# Mutating a minibinder against an ArsR family regulator

The binder covers a largely helical, hydrophobic surface on an ArsR family transcriptional regulator from Gammaproteobacteria, formed by segments near both ends of the target chain. Nothing here is measured: all structures and effects on binding are computed.

Target sequence: MQQTEIEIKDMLARASEASVFLKALSNENRLIILCNLLQDELSVGALNERVLLSQSALSQHLAVLRKDGLVTTRRDSQTIFYSIADPRVKELIQTLHDLFCAD

Starting 74-residue binder: SISARALDLFARYFTRAARRAAESGGSFDLDEFIDDIFDEAEEDGELEFLPSPRDSRNARRLFRAIFRRFFGRR

Predicted complex (target, then binder):
Amino acid sequence: MQQTEIEIKDMLARASEASVFLKALSNENRLIILCNLLQDELSVGALNERVLLSQSALSQHLAVLRKDGLVTTRRDSQTIFYSIADPRVKELIQTLHDLFCAD
Amino acid sequence: SISARALDLFARYFTRAARRAAESGGSFDLDEFIDDIFDEAEEDGELEFLPSPRDSRNARRLFRAIFRRFFGRR
């Protein structure tokens, strides 16, 4: 019907945006970082304790996620906390967990 | 990890499948769109990371969920 055709045109117009979003998430280390942020915000130090990355590699991945708007920061005194900023990311990570990590 | 590879697959094949769907001129069918992606990926030998039928079904469910959140309504 006409709605289906309109959705296809919208899909093509946004295909590049969707691809960038998906590519930002198609990295195992970035998925692990985001998994650790599902429940609550974490400082860089707390993330580094949970993710087996060098501090510089962790910082690079966090910079990618922040630049693409997938995480945001909050300052509390001397500490910076990261959290998931895009609700689509949180839902996607939960879906991945449910589909591939179900108990 | 299956998760990272599934997302990469979708990202790499999405635009070509969308263009083919638009060129067909018919009504859009999400299951056919997803089948088209998996058919192309299979031809390219890119489905090795999904060794079981369950993993394949879950990857399809993932693609459907992503599509609905980005583009879909109802």
């Amino acid at each position: 019907m006409q709605q289906t055709e309109i959705e296809i045109k919208d899909m093509l117009a946004r295909a590049s945006e969707a691809s960038v979003f998906l590519k930002a998430l198609s990295n195992e280390n970035r998925l692990i970082i985001l998994c650790n942020l599902l429940q609550d915000e974490l400082s860089v130090g707390a993330l580094n304790e949970r993710v087996l990355l060098s501090q510089s590699a962790l910082s690079q991945h966090l910079a990618v996620l922040r630049k693409d708007g997938l995480v945001t920061t909050r300052r509390d005194s001397q500490t910076i906390f990261y959290s998931i900023a895009d609700p689509r990311v949180k839902e996607l990570i939960q879906t991945l967990h449910d589909l591939f990590c179900a108990d | 990890s299956i998760s990272a590879r599934a997302l990469d697959l979708f990202a790499r094949y999405f635009t070509r499948a969308a263009r083919r769907a638009a060129e067909s001129g018919g009504s859009f069918d999400l299951d056919e769109f997803i089948d088209d992606i998996f058919d192309e990926a299979e031809e390219d030998g890119e489905l090795e990371f999904l060794p079981s039928p369950r993993d394949s079904r879950n990857a399809r469910r993932l693609f459907r969920a992503i599509f609905r959140r980005f583009f879909g309504r109802r």

Every mutation is in the binder. Each variant is compared with the parent, the best design so far.

## 1. Positions 33 and 62

The predicted outcome of phenylalanine 33 to methionine with leucine 62 to isoleucine is a large loss of binding. In helix 3, Ile62 keeps target Leu96 and adds Leu99 and Phe100. However, binder positions 33 (helix 2) and 14 both lose target Met11, which may outweigh the added packing.

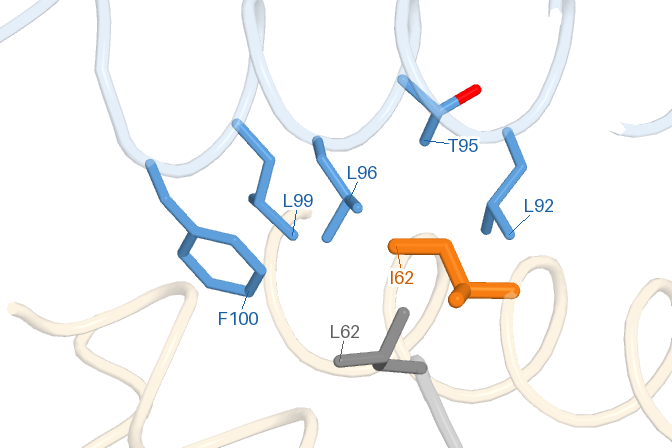
Leucine 62 (gray) to isoleucine (orange), with target Leu96, Leu99 and Phe100 in blue. Here and below, any dashes link polar atoms that lie close in one sampled model; the text counts only contacts that most of the models share.

## 2. Position 18

Following alanine 18 to leucine, the modelled complex is more stable. This helix 1 position keeps target Met11 and now reaches Leu12. The longer side chain probably covers that hydrophobic patch better, even though binder Phe14 and Phe33 lose Met11. This variant becomes the parent.

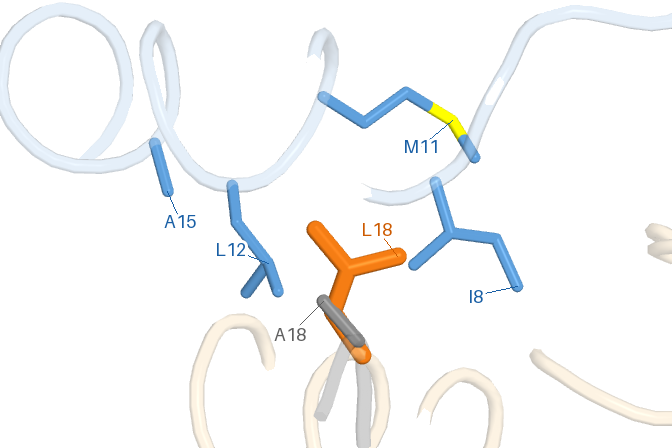
Alanine 18 to leucine, beside target Met11 and Leu12.

## 3. Position 65

Carrying alanine 65 to arginine, the binder is expected to attach about as firmly. Alanine in helix 3 only grazes target Thr95, whereas arginine lies against it and forms a hydrogen bond. The cost of ordering a flexible side chain may cancel the benefit. The parent stays.

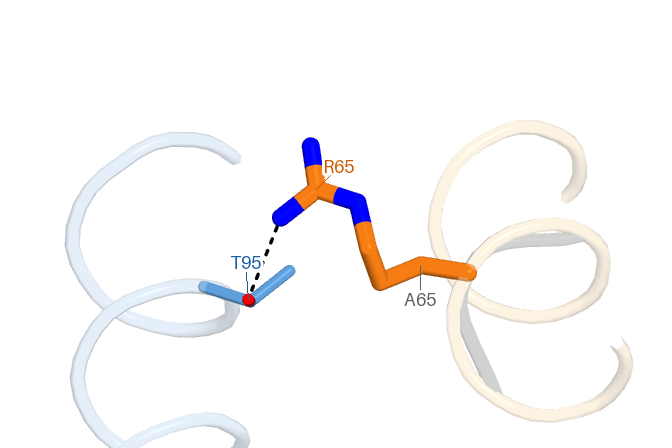
Alanine 65 to arginine, beside target Thr95.

## 4. Positions 4 and 70

With alanine 4 to lysine and phenylalanine 70 to methionine, the computed interaction loses much of the parent's strength. Lys4 in helix 1 adds target Ser26 and Glu28 to its Asn27 contact. Met70 in helix 3 keeps target Ala18 and Phe21 but loses Arg88. The missing ring may matter, though neither mutation is isolated.

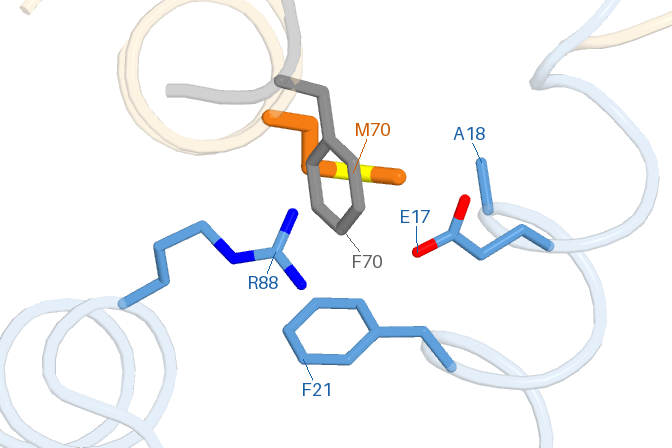
Phenylalanine 70 to methionine, near target Ala18, Phe21 and Arg88.

## 5. Position 28

With phenylalanine 28 to proline, the predicted association seems to deteriorate. The phenylalanine reaches from a loop to target Ile8, while proline makes no lasting contact, probably because its ring is too short.

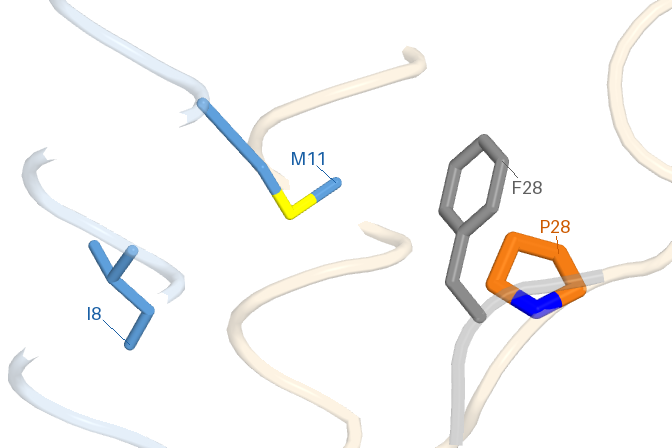
Phenylalanine 28 to proline, near target Ile8 and Met11.

## 6. Positions 3 and 14

Serine 3 to alanine with phenylalanine 14 to glutamate reads as a probable loss in predicted affinity. In helix 1, position 3 trades target Leu96 for Phe100. Phe14 rests on target Ala15 and Ala18, whereas Glu14 only brushes Ala15 and Ser19. A charge plausibly suits this nonpolar patch poorly.

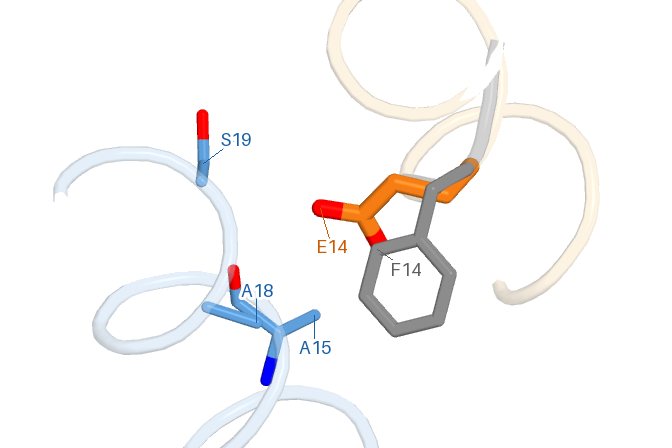
Phenylalanine 14 to glutamate, near target Ala15, Ala18 and Ser19.

## 7. Positions 18 and 26

The computed outcome of leucine 18 to phenylalanine with glycine 26 to isoleucine is a loss of binding. Phe18 keeps target Met11 and Leu12, and position 26 loses only a glancing touch on target Ile8, so the contacts explain little. The loop may need glycine's flexibility.

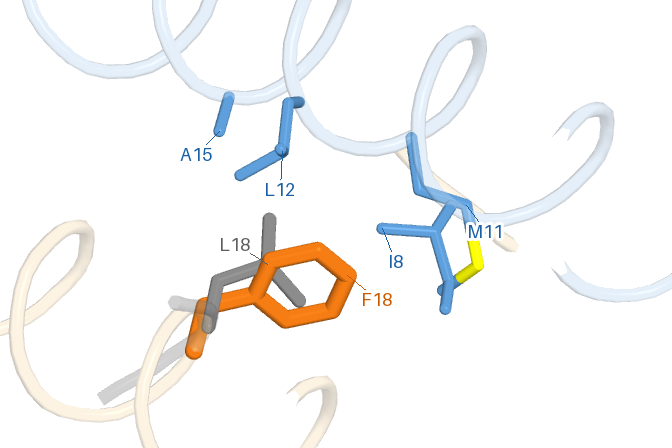
Leucine 18 to phenylalanine, beside target Met11 and Leu12.

## 8. Positions 7 and 18

Following leucine 7 to phenylalanine and leucine 18 to tyrosine, the modelled complex is far less stable. Phe7 keeps target Leu25, Ser26 and Leu31 but exchanges Leu92 for Leu22 and Leu96. Tyr18 adds packing against target Ile8 and a hydrogen bond to its backbone. Despite the added contacts, two rings may crowd helix 1.

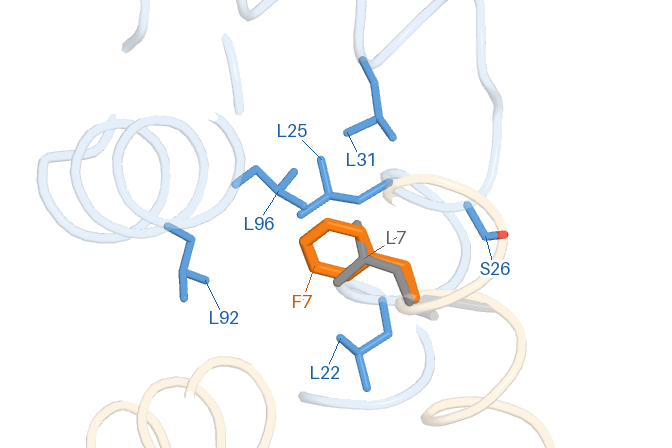
Leucine 7 to phenylalanine, among target Leu22, Leu25, Leu31, Leu92 and Leu96.

## 9. Positions 1 and 71

Carrying serine 1 to threonine and phenylalanine 71 to isoleucine, the binder is expected to attach less firmly. Terminal Thr1 settles against target Glu28, which serine only skims. Ile71 in helix 3 keeps target Met11 but swaps packing against Arg14 for a backbone hydrogen bond. Binder Ser3, Leu7 and Arg69 lose contacts too, suggesting a shifted fit.

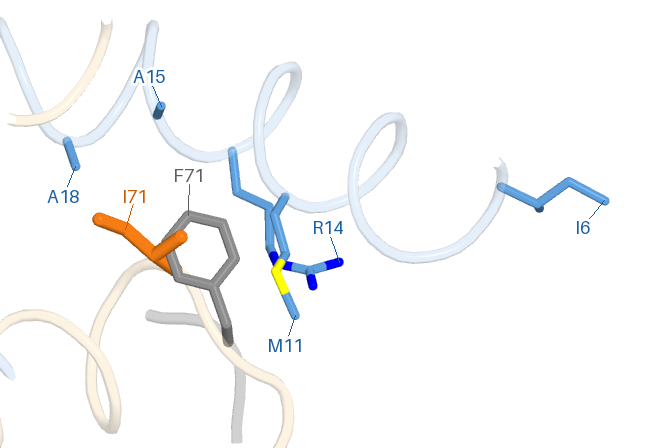
Phenylalanine 71 to isoleucine, near target Met11 and Arg14.

## 10. Positions 66 and 68

With isoleucine 66 to tyrosine and arginine 68 to histidine, the computed interaction loses strength against the parent. In helix 3, Tyr66 keeps target Leu22 and Leu92 and hydrogen-bonds to the backbone of target Ala18. Position 68 has no stable contact either way. Binder Leu7 loses target Leu92, perhaps because of the tyrosine's bulk.

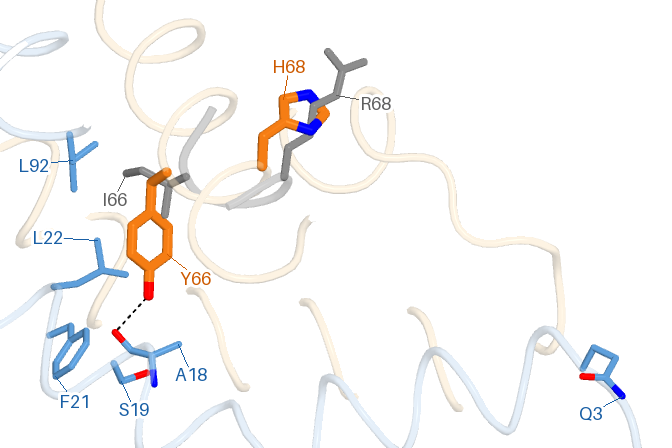
Isoleucine 66 to tyrosine and arginine 68 to histidine, with target Ala18, Leu22 and Leu92.

## 11. Positions 8 and 69

With aspartate 8 to alanine and arginine 69 to leucine, the predicted association seems to improve. Position 8 in helix 1 grazes target Ser26 as before. Leu69 in helix 3 gives up a salt bridge to target Glu91 but lies against both Arg88 and Glu91, probably along their nonpolar stems. Either mutation could be responsible, and both pass into the new parent.

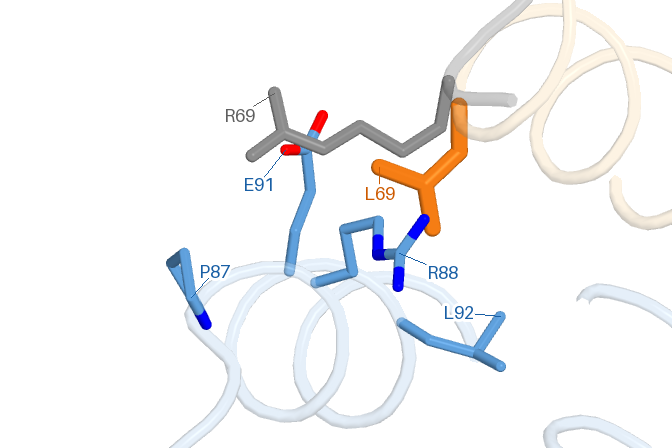
Arginine 69 to leucine, beside target Arg88 and Glu91.

## 12. Position 28

On the new parent, phenylalanine 28 to proline probably lowers predicted affinity. The loop again loses target Ile8, supporting a role for the aromatic side chain at this edge.

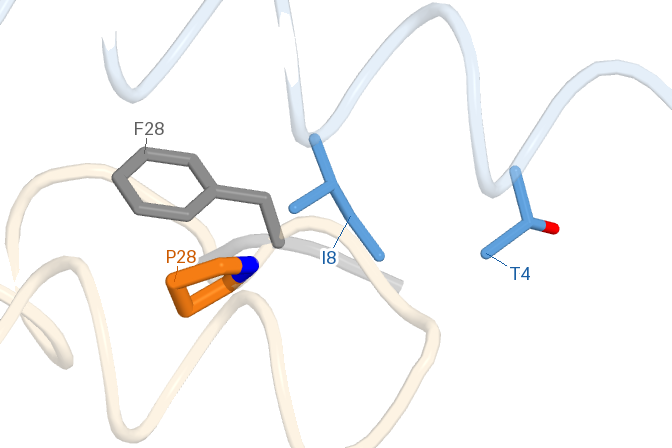
Phenylalanine 28 to proline, near target Thr4 and Ile8.

## 13. Position 65

The predicted outcome of alanine 65 to arginine is no real change in binding. Arginine again touches target Thr95 more fully than alanine, now without the hydrogen bond. That contact appears to add little, and alanine stays.

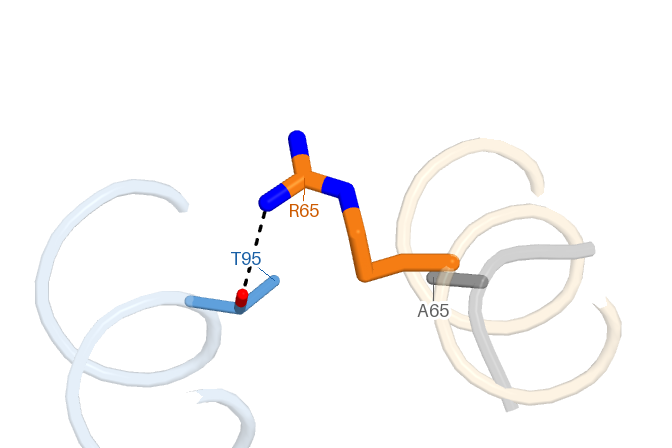
Alanine 65 to arginine, next to target Thr95.

## 14. Position 7

Following leucine 7 to glutamine, the modelled complex is far less stable. Leucine sits among target Leu25, Ser26, Leu31 and Leu92. The variant cannot be placed reliably, so its contacts are unknown, but burying a polar amide among leucines is probably costly.

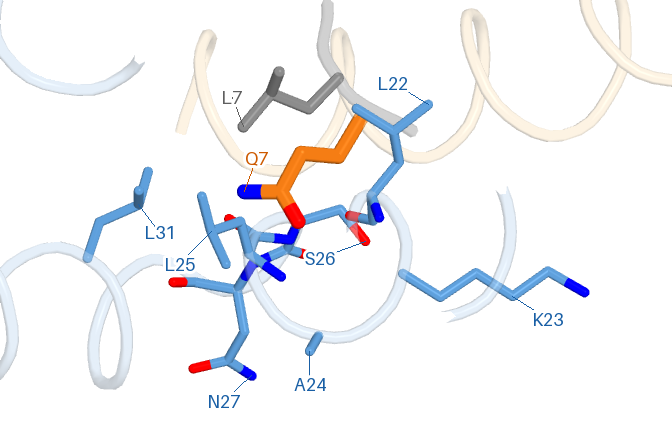
Leucine 7 to glutamine, overlaid on the parent's pose, near target Leu25, Ser26 and Leu31.

## 15. Positions 4 and 14

Carrying alanine 4 to valine and phenylalanine 14 to proline, the binder is expected to attach less firmly. Val4 keeps target Ser26 and Asn27 and adds Glu28. Pro14 loses the phenylalanine's hold on target Ala15, Ala18 and Ser19, and may also distort helix 1.

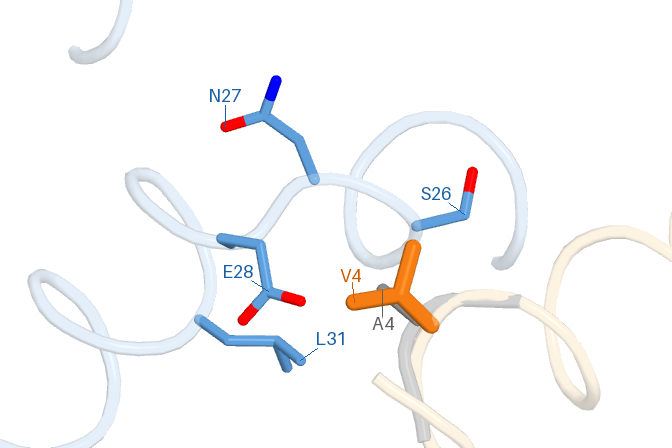
Alanine 4 to valine, beside target Ser26, Asn27 and Glu28.

## 16. Positions 58 and 70

With asparagine 58 to aspartate and phenylalanine 70 to tyrosine, the computed interaction is much weaker than the parent's. Asp58 in helix 3 keeps target Phe100 but loses Leu99, including a hydrogen bond to its backbone, presumably because aspartate lacks a donor. Tyr70 keeps the earlier contacts and adds target Glu17, though its hydroxyl may be hard to accommodate.

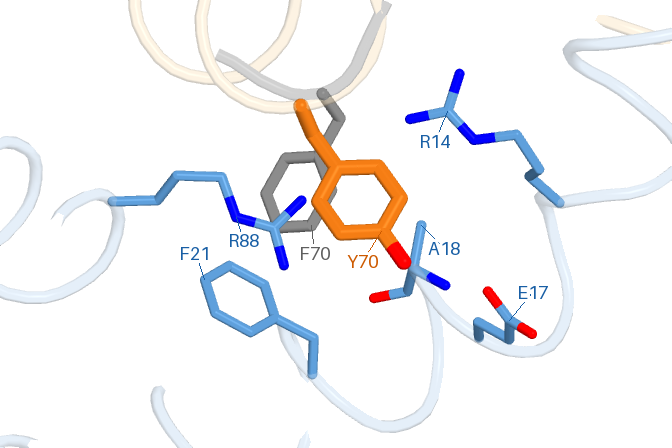
Phenylalanine 70 to tyrosine, among target Arg14, Glu17, Phe21 and Arg88.

## 17. Position 19

With arginine 19 to tryptophan, the predicted association seems to hold. Tryptophan in helix 1 leans on target Leu12, which arginine hardly reaches, while binder Ile66 loses target Leu92. These changes may offset each other, and the parent stays.

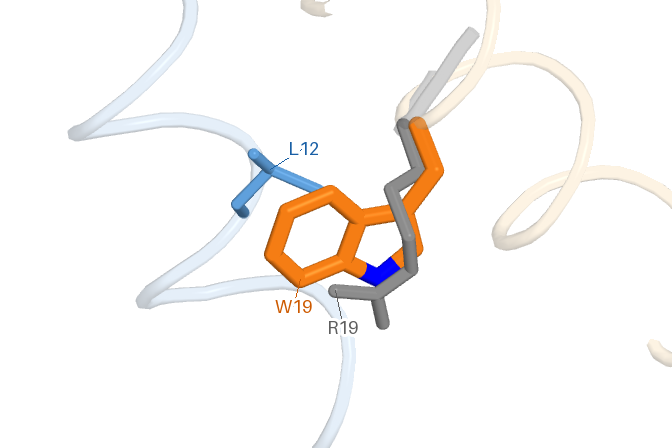
Arginine 19 to tryptophan, beside target Leu12.

## The final design

The best design is variant 11, which carries aspartate 8 to alanine, alanine 18 to leucine and arginine 69 to leucine. It is predicted to bind far better than the start, and its interface is modelled with confidence.

Final sequence: SISARALALFARYFTRALRRAAESGGSFDLDEFIDDIFDEAEEDGELEFLPSPRDSRNARRLFRAIFRLFFGRR

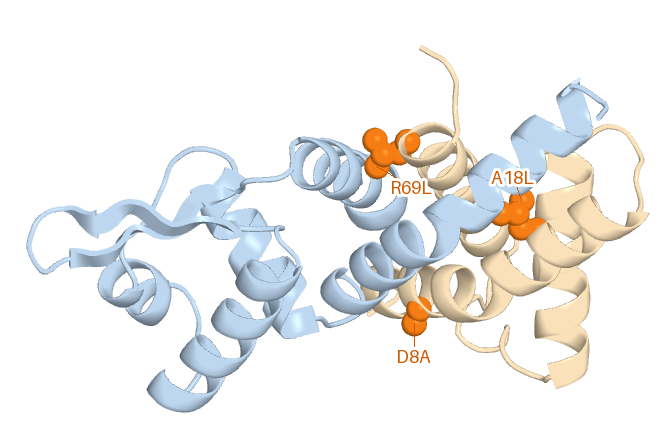
The final complex, with the target pale blue, the binder pale orange and the mutated side chains as orange spheres.

## What this target wants from a binder

The predictions favor well-fitted hydrophobic side chains on binder helices 1 and 3 and the loop after helix 1. Single mutations give the clearest support: Leu7 against target Leu25, Leu31 and Leu92, Leu18 against target Met11 and Leu12, and Phe28 against target Ile8.

Paired mutations suggest, less certainly, keeping phenylalanine at binder positions 14, 70 and 71, aliphatic side chains at 66 and 69, and Asn58 as a hydrogen-bond donor to the backbone of target Leu99.

The predictions disfavor glutamine at binder position 7 and proline at 28. Variants with rings at 7, 18 or 66, or with glutamate or proline at 14, also fare worse, though each carries a second mutation. Extra contact at 19 or 65 brings no predicted gain, so fit appears to matter more than reaching additional target residues.